# Fitting an antibody to a charged and oily surface on VapC9

How can a binder cover exposed hydrophobic side chains while satisfying the charges around them? That is the problem at this site on the VapC9 PIN-like domain-containing protein of Candidatus Micrarchaeota, where arginine, lysine and glutamate lie among leucine, isoleucine and valine. All structures and outcomes here are computed predictions, and real binding may differ.

Target sequence: MLEAVLDTNFLMLAHQFHVDIFGELRELLGGYKAVTCEGVIRELQRLSLEKGDDSAAARYALKMLKMREVEVKSNAGEVDEWILEYCAKKGAVACTVDKELVEKLKKEGVRVVVLRGKSRLQLA

Starting antibody Fv: VH: EVKLVESGGGLVQPGGSLTLSCATSGFTFSKYDMYWVRQTPEKRLEWVAYIIASGSEKYYSDAVKGRFTISRDNAKNTLFLQMSRLKSEDTAVYYCARVQSFFSLYWGQGTSVTVSS VL: DVVMTQTPLSLPVSLGDQASISCRSSQSLLLLYLFSYVHWYLQKPGQSPKLLIYKTSDRASGVPDRFSGSGSGTDFTLKISRVEAEDLGVYFCSQNSYFFSVTFGGGTKLEIK

Predicted starting complex, target first:
Amino acid sequence: MLEAVLDTNFLMLAHQFHVDIFGELRELLGGYKAVTCEGVIRELQRLSLEKGDDSAAARYALKMLKMREVEVKSNAGEVDEWILEYCAKKGAVACTVDKELVEKLKKEGVRVVVLRGKSRLQLA
Amino acid sequence: EVKLVESGGGLVQPGGSLTLSCATSGFTFSKYDMYWVRQTPEKRLEWVAYIIASGSEKYYSDAVKGRFTISRDNAKNTLFLQMSRLKSEDTAVYYCARVQSFFSLYWGQGTSVTVSS
Amino acid sequence: DVVMTQTPLSLPVSLGDQASISCRSSQSLLLLYLFSYVHWYLQKPGQSPKLLIYKTSDRASGVPDRFSGSGSGTDFTLKISRVEAEDLGVYFCSQNSYFFSVTFGGGTKLEIK
């Protein structure tokens, strides 16, 4: 089954822009399995302890990950490096809004889902 | 083989200072978050400090905040704990620990710190 | 903060016995925004703690299948189906409701009657 790998800021889009990221991914990809890694969970937990809009978005992301039973993969090192290696090895789709990471992923031949405008997901 | 070797422990008077080191080998140190965890004479385990892989974010337990500083030298594969204004309740065996899968810990051998007049 | 209460403090056994150790958290680890795992460590005499069970029920590499972990919410259990001499020592549970804050149970000493 096709895997879609979710990074921290991509997960926070649901709250920040009122986007149903899982519904949008289903329309875009069809059948897929959402996955993330421990490093993303750690980053969301850190953000959830801060004040302001990022905290609210992070808490919502953690809630969605639990409710959707998103698989959490074990990782060592930096999240971006893990995403690059995992997606290249497994043929997974990467979901990120970090422009630098998008360019690195494209150079590795990894399909990338990005946010276009304020409300739509698109293959980059 | 993964190795974590603490050093720098010893006997120190209350109000004193001490710096602990943890020499690491057998893994890519710069990719792992690290802890200092201590074991009291009553054998209780307490986290002391946490540092992310890059060294840019550091967190402390309430018991040591403002008195202890965690740091790392990724070029030398070494973790540090600078301790100041030491109290008798800081007496413990101090372990460095590597964070691994699902926030489980891989522990070093420990170094003993005794704070006593 | 989440307090982990571990019982019993001392567990005398005969070799070959079944052993059960309980760890209870002061609040549920199923809260929607707390993404926590319970781990179990064994500290043998004169050694540092070593990971035994992680993620509540998964055995660490090299750990015999006589060790099993279970639980959810507030109540967590480590079971040893047949105690061997190499299993003696102090067992600790741990949790990390927030990624930088790890709390441990008070320990259970498994010892010969």

H: and L: mark the antibody's heavy and light chains, each numbered sequentially, and unprefixed residues belong to the target. Each mutant is compared with the parent, the best design so far.

## 1. H:Ser101 and L:Tyr37

Q: What happens with lysine in place of H:Ser101 and isoleucine in place of L:Tyr37?

A: Predicted affinity is lower, and the starting design remains the parent. H:Ser101, in CDR-H3, hydrogen-bonds to Ser74, while L:Tyr37 has no stable target contact. The mutant cannot be placed reliably. Lysine may be too long for the serine's role, but either substitution could be responsible.

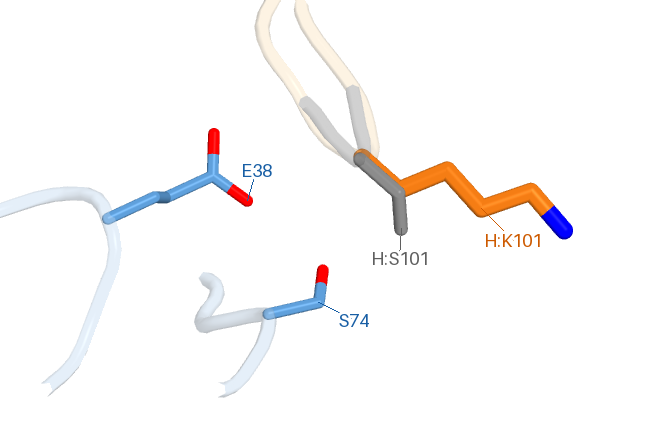
Lysine in place of H:Ser101 near Glu38 and Ser74, with the old side chain gray, the new one orange and target residues blue. In every panel, a dashed line is a polar contact in that particular model; only those that persist from model to model count as bonds in the text.

## 2. H:Gln100

Q: What does phenylalanine in place of H:Gln100 do?

A: It is predicted to boost binding and is carried forward. Both side chains only graze Glu38. However, H:Ser101 gains a hydrogen bond to Glu38 and L:Leu34 packs against Lys66, while L:Phe35 leaves Val72. The ring may act indirectly, by shaping CDR-H3.

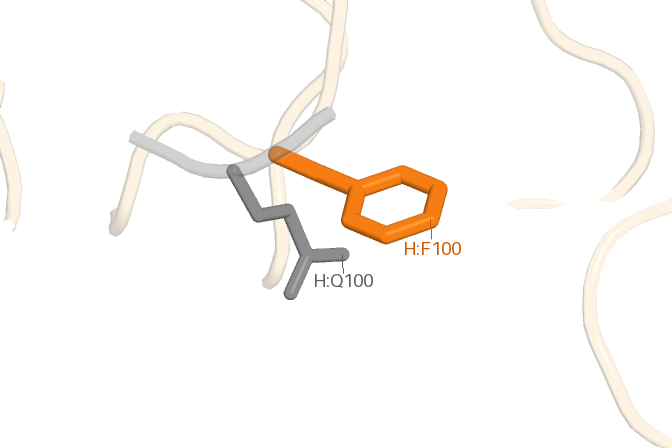
Phenylalanine in place of H:Gln100, with no target residue close enough to draw.

## 3. H:Ser54 and L:Phe35

Q: How about arginine in place of H:Ser54 and leucine in place of L:Phe35?

A: Predicted affinity is much lower, so the parent stays. H:Ser54 just brushes Glu78, whereas L:Phe35, in CDR-L1, rests on Ile41, Leu62, Leu65 and Lys66. No dependable arrangement emerges for the mutant. Leucine may cover this oily patch less well, though the arginine could also contribute.

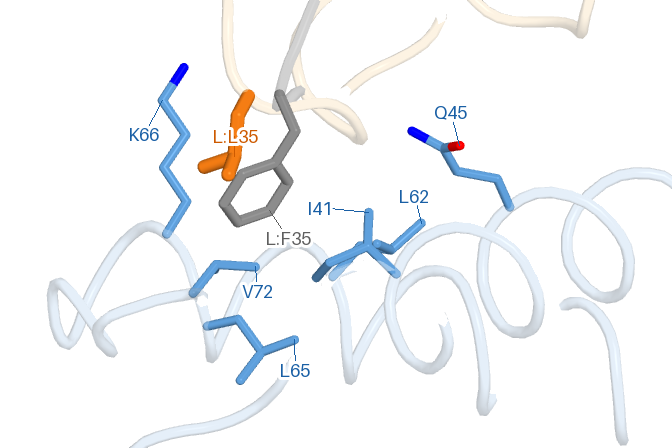
Leucine in place of L:Phe35, with Ile41, Leu62, Leu65 and Lys66.

## 4. H:Phe102

Q: What is the effect of lysine in place of H:Phe102?

A: It is predicted to be strongly deleterious and is dropped. This CDR-H3 ring lies against Glu38, Ile41 and Val72, and with lysine the complex becomes uncertain. A possible salt bridge to Glu38 apparently cannot replace nonpolar packing.

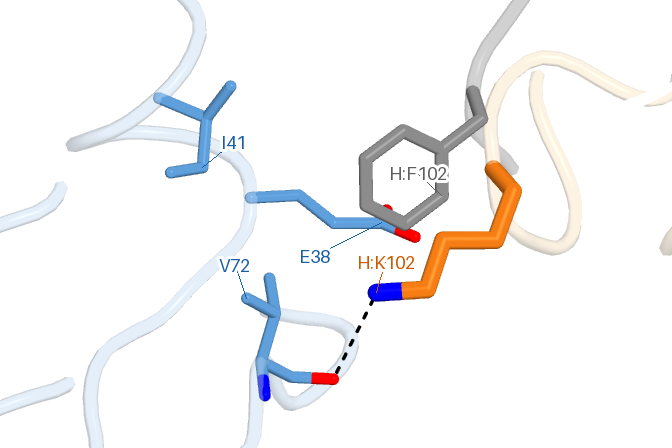
Lysine in place of H:Phe102, with Glu38, Ile41 and Val72.

## 5. H:Phe102

Q: And tyrosine in place of H:Phe102?

A: This is predicted to diminish binding sharply, and phenylalanine stays. One added hydroxyl leaves the antibody without a reliable placement. Taken with lysine, this suggests that the space by Ile41 and Val72 tolerates neither extra length nor a polar tip.

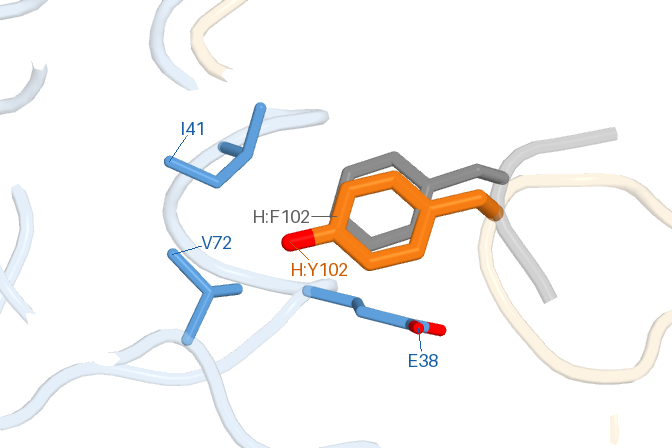
Tyrosine in place of H:Phe102, with Glu38, Ile41 and Val72.

## 6. H:Ala53

Q: What follows from leucine in place of H:Ala53?

A: Predicted affinity is higher, and this mutant becomes the parent. The CDR-H2 alanine makes no lasting contact, but leucine reaches Gly77 and Glu78. Glycine leaves the target's loop backbone exposed, which probably gives the longer side chain a surface to rest on.

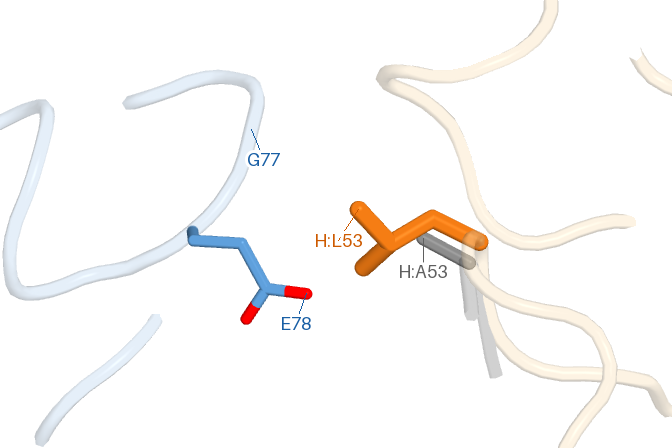
Leucine in place of H:Ala53, with Gly77 and Glu78.

## 7. L:Leu34 and L:Tyr98

Q: How does proline in place of L:Leu34 fare with leucine in place of L:Tyr98?

A: The pair is predicted to be beneficial, and both are kept. L:Leu34 packs against Leu62, Lys63 and Lys66 and makes a backbone hydrogen bond to Gln45; proline retains only the Lys66 contact. Position L:98 skims Leu49 either way. These contacts do not explain the gain, though proline might stiffen CDR-L1.

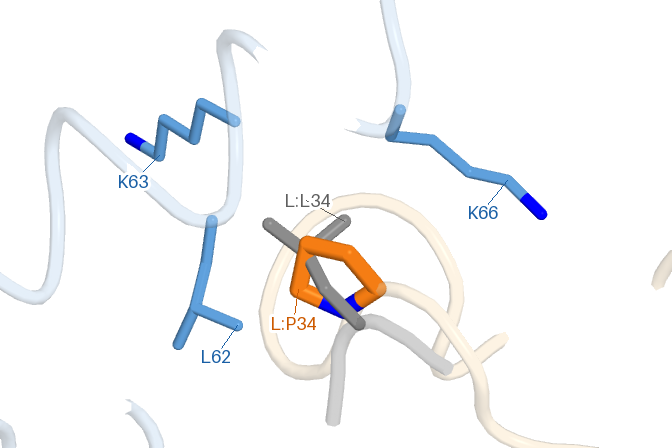
Proline in place of L:Leu34, with Leu62, Lys63 and Lys66.

## 8. L:Phe35

Q: What about isoleucine in place of L:Phe35?

A: Predicted affinity is far lower, so the ring stays. The mutant has no trustworthy docked structure. This substitution, made alone, suggests that hydrophobicity is not enough: the patch of Ile41, Leu62, Leu65 and Lys66 seems to suit a broad, flat side chain.

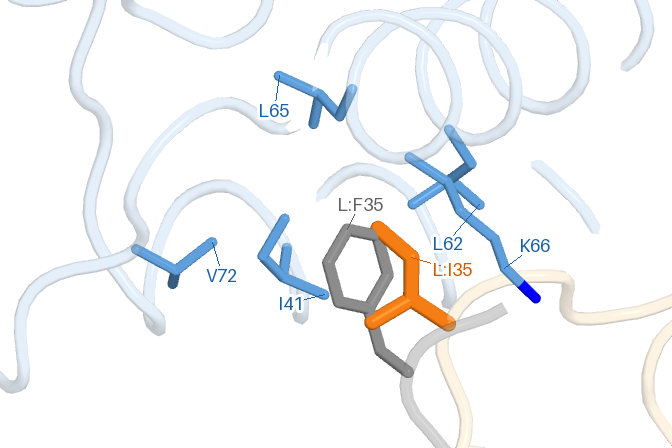
Isoleucine in place of L:Phe35, with Ile41, Leu62, Leu65 and Lys66.

## 9. H:Ile52

Q: What does tyrosine in place of H:Ile52 do?

A: It is predicted to diminish binding, and the parent stands. Isoleucine has no regular target contact, and tyrosine only grazes Arg42 and Glu78. In CDR-L3, L:Phe99 loses Gln45 and Arg46 while L:Phe100 picks up Arg42 and Arg46. The tyrosine seems to disturb packing without engaging firmly itself.

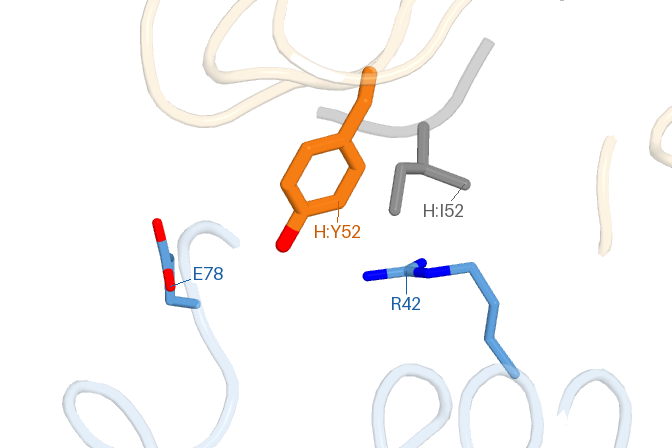
Tyrosine in place of H:Ile52, with Arg42 and Glu78.

## 10. H:Phe103 and L:Phe35

Q: What happens with methionine in place of H:Phe103 and isoleucine in place of L:Phe35?

A: Predicted affinity is lower, and neither is kept. Methionine trades packing against Arg42 for glancing contact with Arg42 and Glu38, and isoleucine leaves the oily patch. The antibody shifts, bringing L:Tyr33 onto Ile41 and breaking the hydrogen bond from H:Ser101 to Glu38. Why the pair fares less badly than isoleucine alone is unclear.

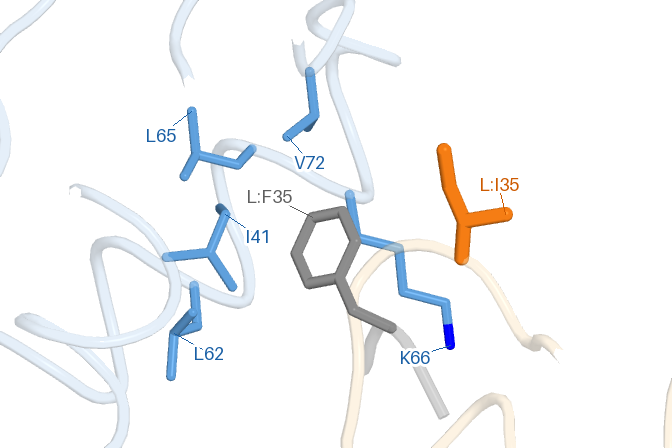
Isoleucine in place of L:Phe35, with Ile41, Leu62, Leu65 and Lys66.

## 11. H:Asp33 and H:Phe100

Q: How about serine in place of H:Asp33 and glutamate in place of H:Phe100?

A: Together they are predicted to be highly deleterious and are discarded. The mutant's position on the target is unresolved. Serine cannot form the salt bridge that H:Asp33 makes with Arg42, and glutamate may be repelled by nearby Glu38. Either could account for the result.

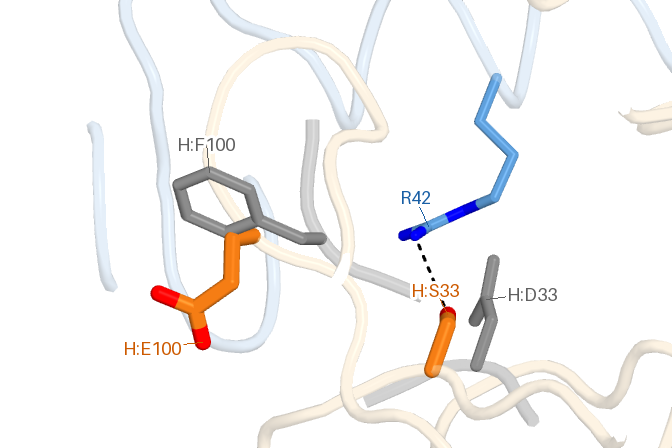
Serine in place of H:Asp33 and glutamate in place of H:Phe100, with Arg42.

## 12. H:Glu57

Q: What comes of glycine in place of H:Glu57?

A: Predicted affinity is lower, so glutamate stays. It lies against the oppositely charged Arg46, a contact glycine loses. The antibody moves, gaining hydrogen bonds to Ser74, Leu65 and Lys66 but losing one to Glu38, along with packing on Ala76 and Lys66. The acid probably helps position CDR-H2.

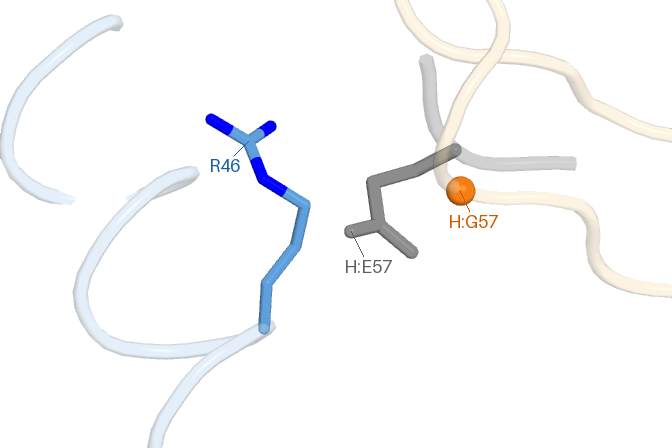
Glycine in place of H:Glu57, with Arg46.

## 13. H:Phe103

Q: What is the effect of tyrosine in place of H:Phe103?

A: It is predicted to be deleterious and is set aside. Phenylalanine packs against Arg42, whereas tyrosine only brushes Glu38, Arg42 and Gln45. As the antibody repositions, L:Tyr33 gains Leu65 and Lys66, but H:Lys31, L:Pro34 and L:Phe35 each lose a contact. Like methionine, tyrosine appears to sit less snugly against Arg42.

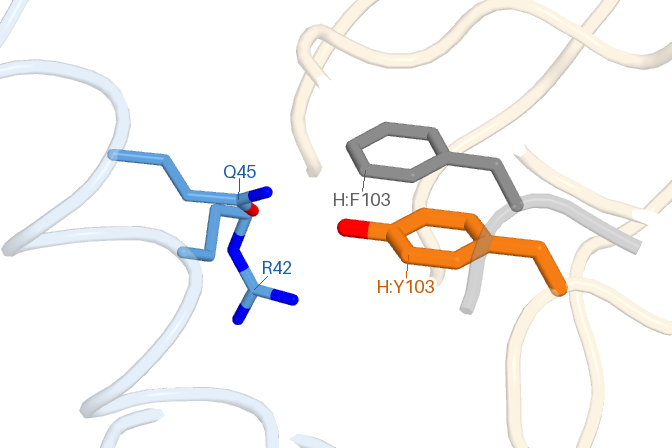
Tyrosine in place of H:Phe103, with Arg42 and Gln45.

## 14. L:Pro34 and L:Leu98

Q: How does glycine in place of L:Pro34 fare with tyrosine in place of L:Leu98?

A: The pair is predicted to diminish binding, leaving the parent unchanged. Tyrosine packs against Leu49 and L:Tyr33 gains contacts, but glycine hardly reaches Lys66. The salt bridge from H:Asp33 to Arg42 disappears, and L:Phe99 loses Gln45 and Leu49. A looser CDR-L1 is one possible cause, though neither substitution is isolated.

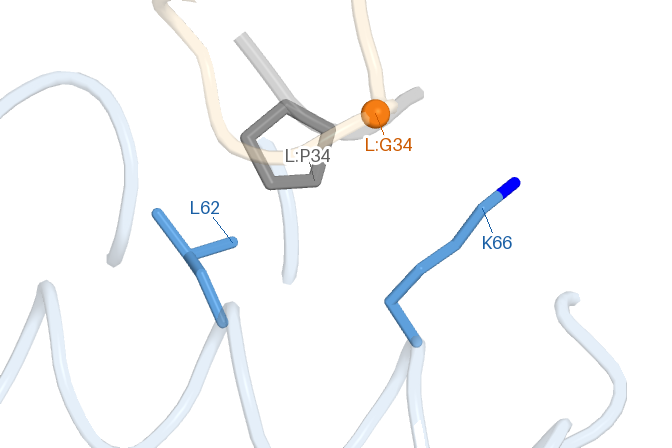
Glycine in place of L:Pro34, with Leu62 and Lys66.

## 15. H:Leu53 and L:Phe99

Q: What about proline in place of H:Leu53 and tyrosine in place of L:Phe99?

A: Predicted affinity is much lower, and both are dropped. Proline gives up Gly77 and Glu78, while tyrosine preserves the packing on Gln45, Arg46 and Leu49. The contacts point toward proline, which may also distort CDR-H2, but a cost from the hydroxyl cannot be excluded.

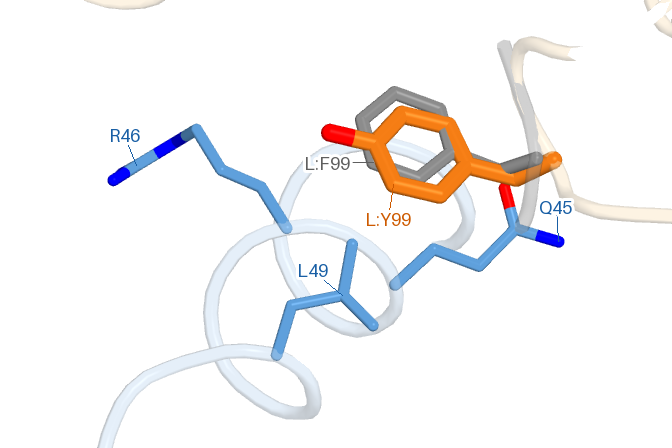
Tyrosine in place of L:Phe99, with Gln45, Arg46 and Leu49.

## 16. L:Pro34 and L:Phe35

Q: What happens with glutamine in place of L:Pro34 and aspartate in place of L:Phe35?

A: They are predicted to diminish binding greatly, so the parent stays. Neither keeps a stable target contact. The antibody slides, with L:Leu32 meeting Gln45 and Leu62, and L:Tyr33 meeting Ile41. Polar side chains probably suit this oily patch poorly, despite the charge on Lys66.

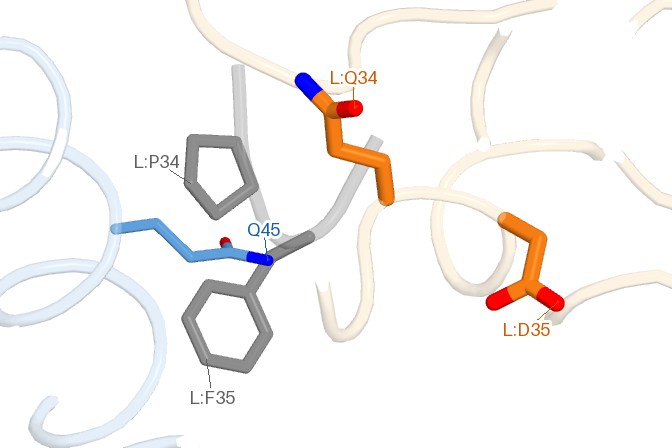
Aspartate in place of L:Phe35 and glutamine in place of L:Pro34 near Gln45, with the old binder overlaid on the new pose.

## 17. H:Ile52 and L:Ser97

Q: What does tyrosine in place of H:Ile52 do alongside leucine in place of L:Ser97?

A: Predicted affinity is higher, and both are carried forward. Neither old residue holds a target contact. Tyrosine now packs against Arg42 and hydrogen-bonds to Glu78, while leucine grazes Gln45.

The antibody shifts: Arg42 gains a hydrogen bond from H:Tyr50 and a salt bridge from H:Glu57, and H:Ser101 bonds to Ser74. H:Phe103 leaves Arg42, and L:Phe35 leaves Leu62 and Leu65. Since tyrosine alone is predicted to be deleterious in the same parent, leucine probably enables an orientation that suits it.

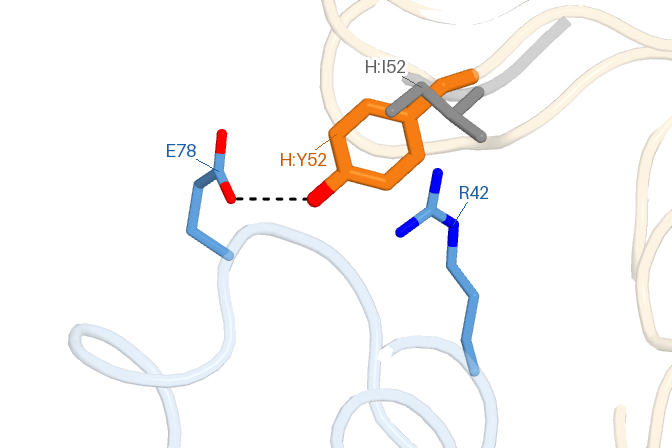
Tyrosine in place of H:Ile52, with Arg42 and Glu78.

## What the target wants

Mutant 17 is the best design overall, with a confidently modelled interface and far higher predicted affinity than the start. It carries H:Tyr52, H:Leu53, H:Phe100, L:Pro34, L:Leu97 and L:Leu98.

Final sequence: VH: EVKLVESGGGLVQPGGSLTLSCATSGFTFSKYDMYWVRQTPEKRLEWVAYIYLSGSEKYYSDAVKGRFTISRDNAKNTLFLQMSRLKSEDTAVYYCARVFSFFSLYWGQGTSVTVSS VL: DVVMTQTPLSLPVSLGDQASISCRSSQSLLLLYPFSYVHWYLQKPGQSPKLLIYKTSDRASGVPDRFSGSGSGTDFTLKISRVEAEDLGVYFCSQNLLFFSVTFGGGTKLEIK

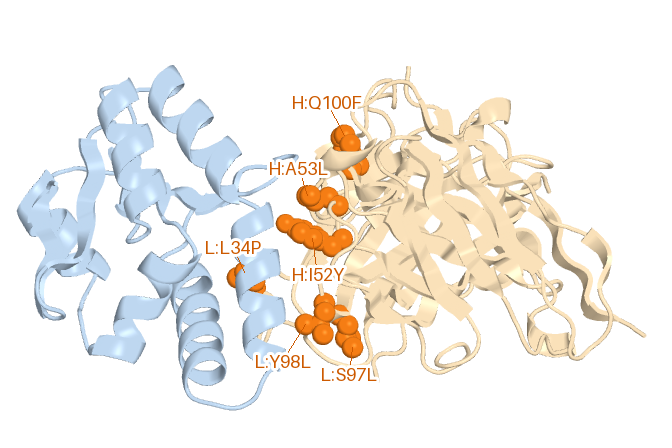
The final complex, with the target pale blue, the binder pale orange and side chains that differ from the start as orange spheres.

The predictions favor phenylalanine at H:102 and L:35, both beside Val72 in the final design. CDR-L3 supplies further nonpolar cover, with L:Leu98, L:Phe99 and L:Phe100 spread over Arg42, Gln45, Arg46 and Leu49, while L:Pro34 meets Leu62 and Lys66. Phenylalanine is also preferred at H:100 and H:103, although neither packs on the target in the final model.

For the target's polar groups, the predictions favor an acid at H:57 facing Arg42 and Arg46, H:Tyr50 bonding to Arg42, and a small hydroxyl at H:101 linking Glu38 and Ser74. H:Lys31, H:Tyr32 and H:Leu53 cover the loop from Ala76 to Glu78. Tyrosine at H:52 bridges Arg42 and Glu78, but is favored only with L:Leu97.

They argue against polar tips at H:102 and H:103, smaller or charged side chains at L:35, and removing the acid at H:57.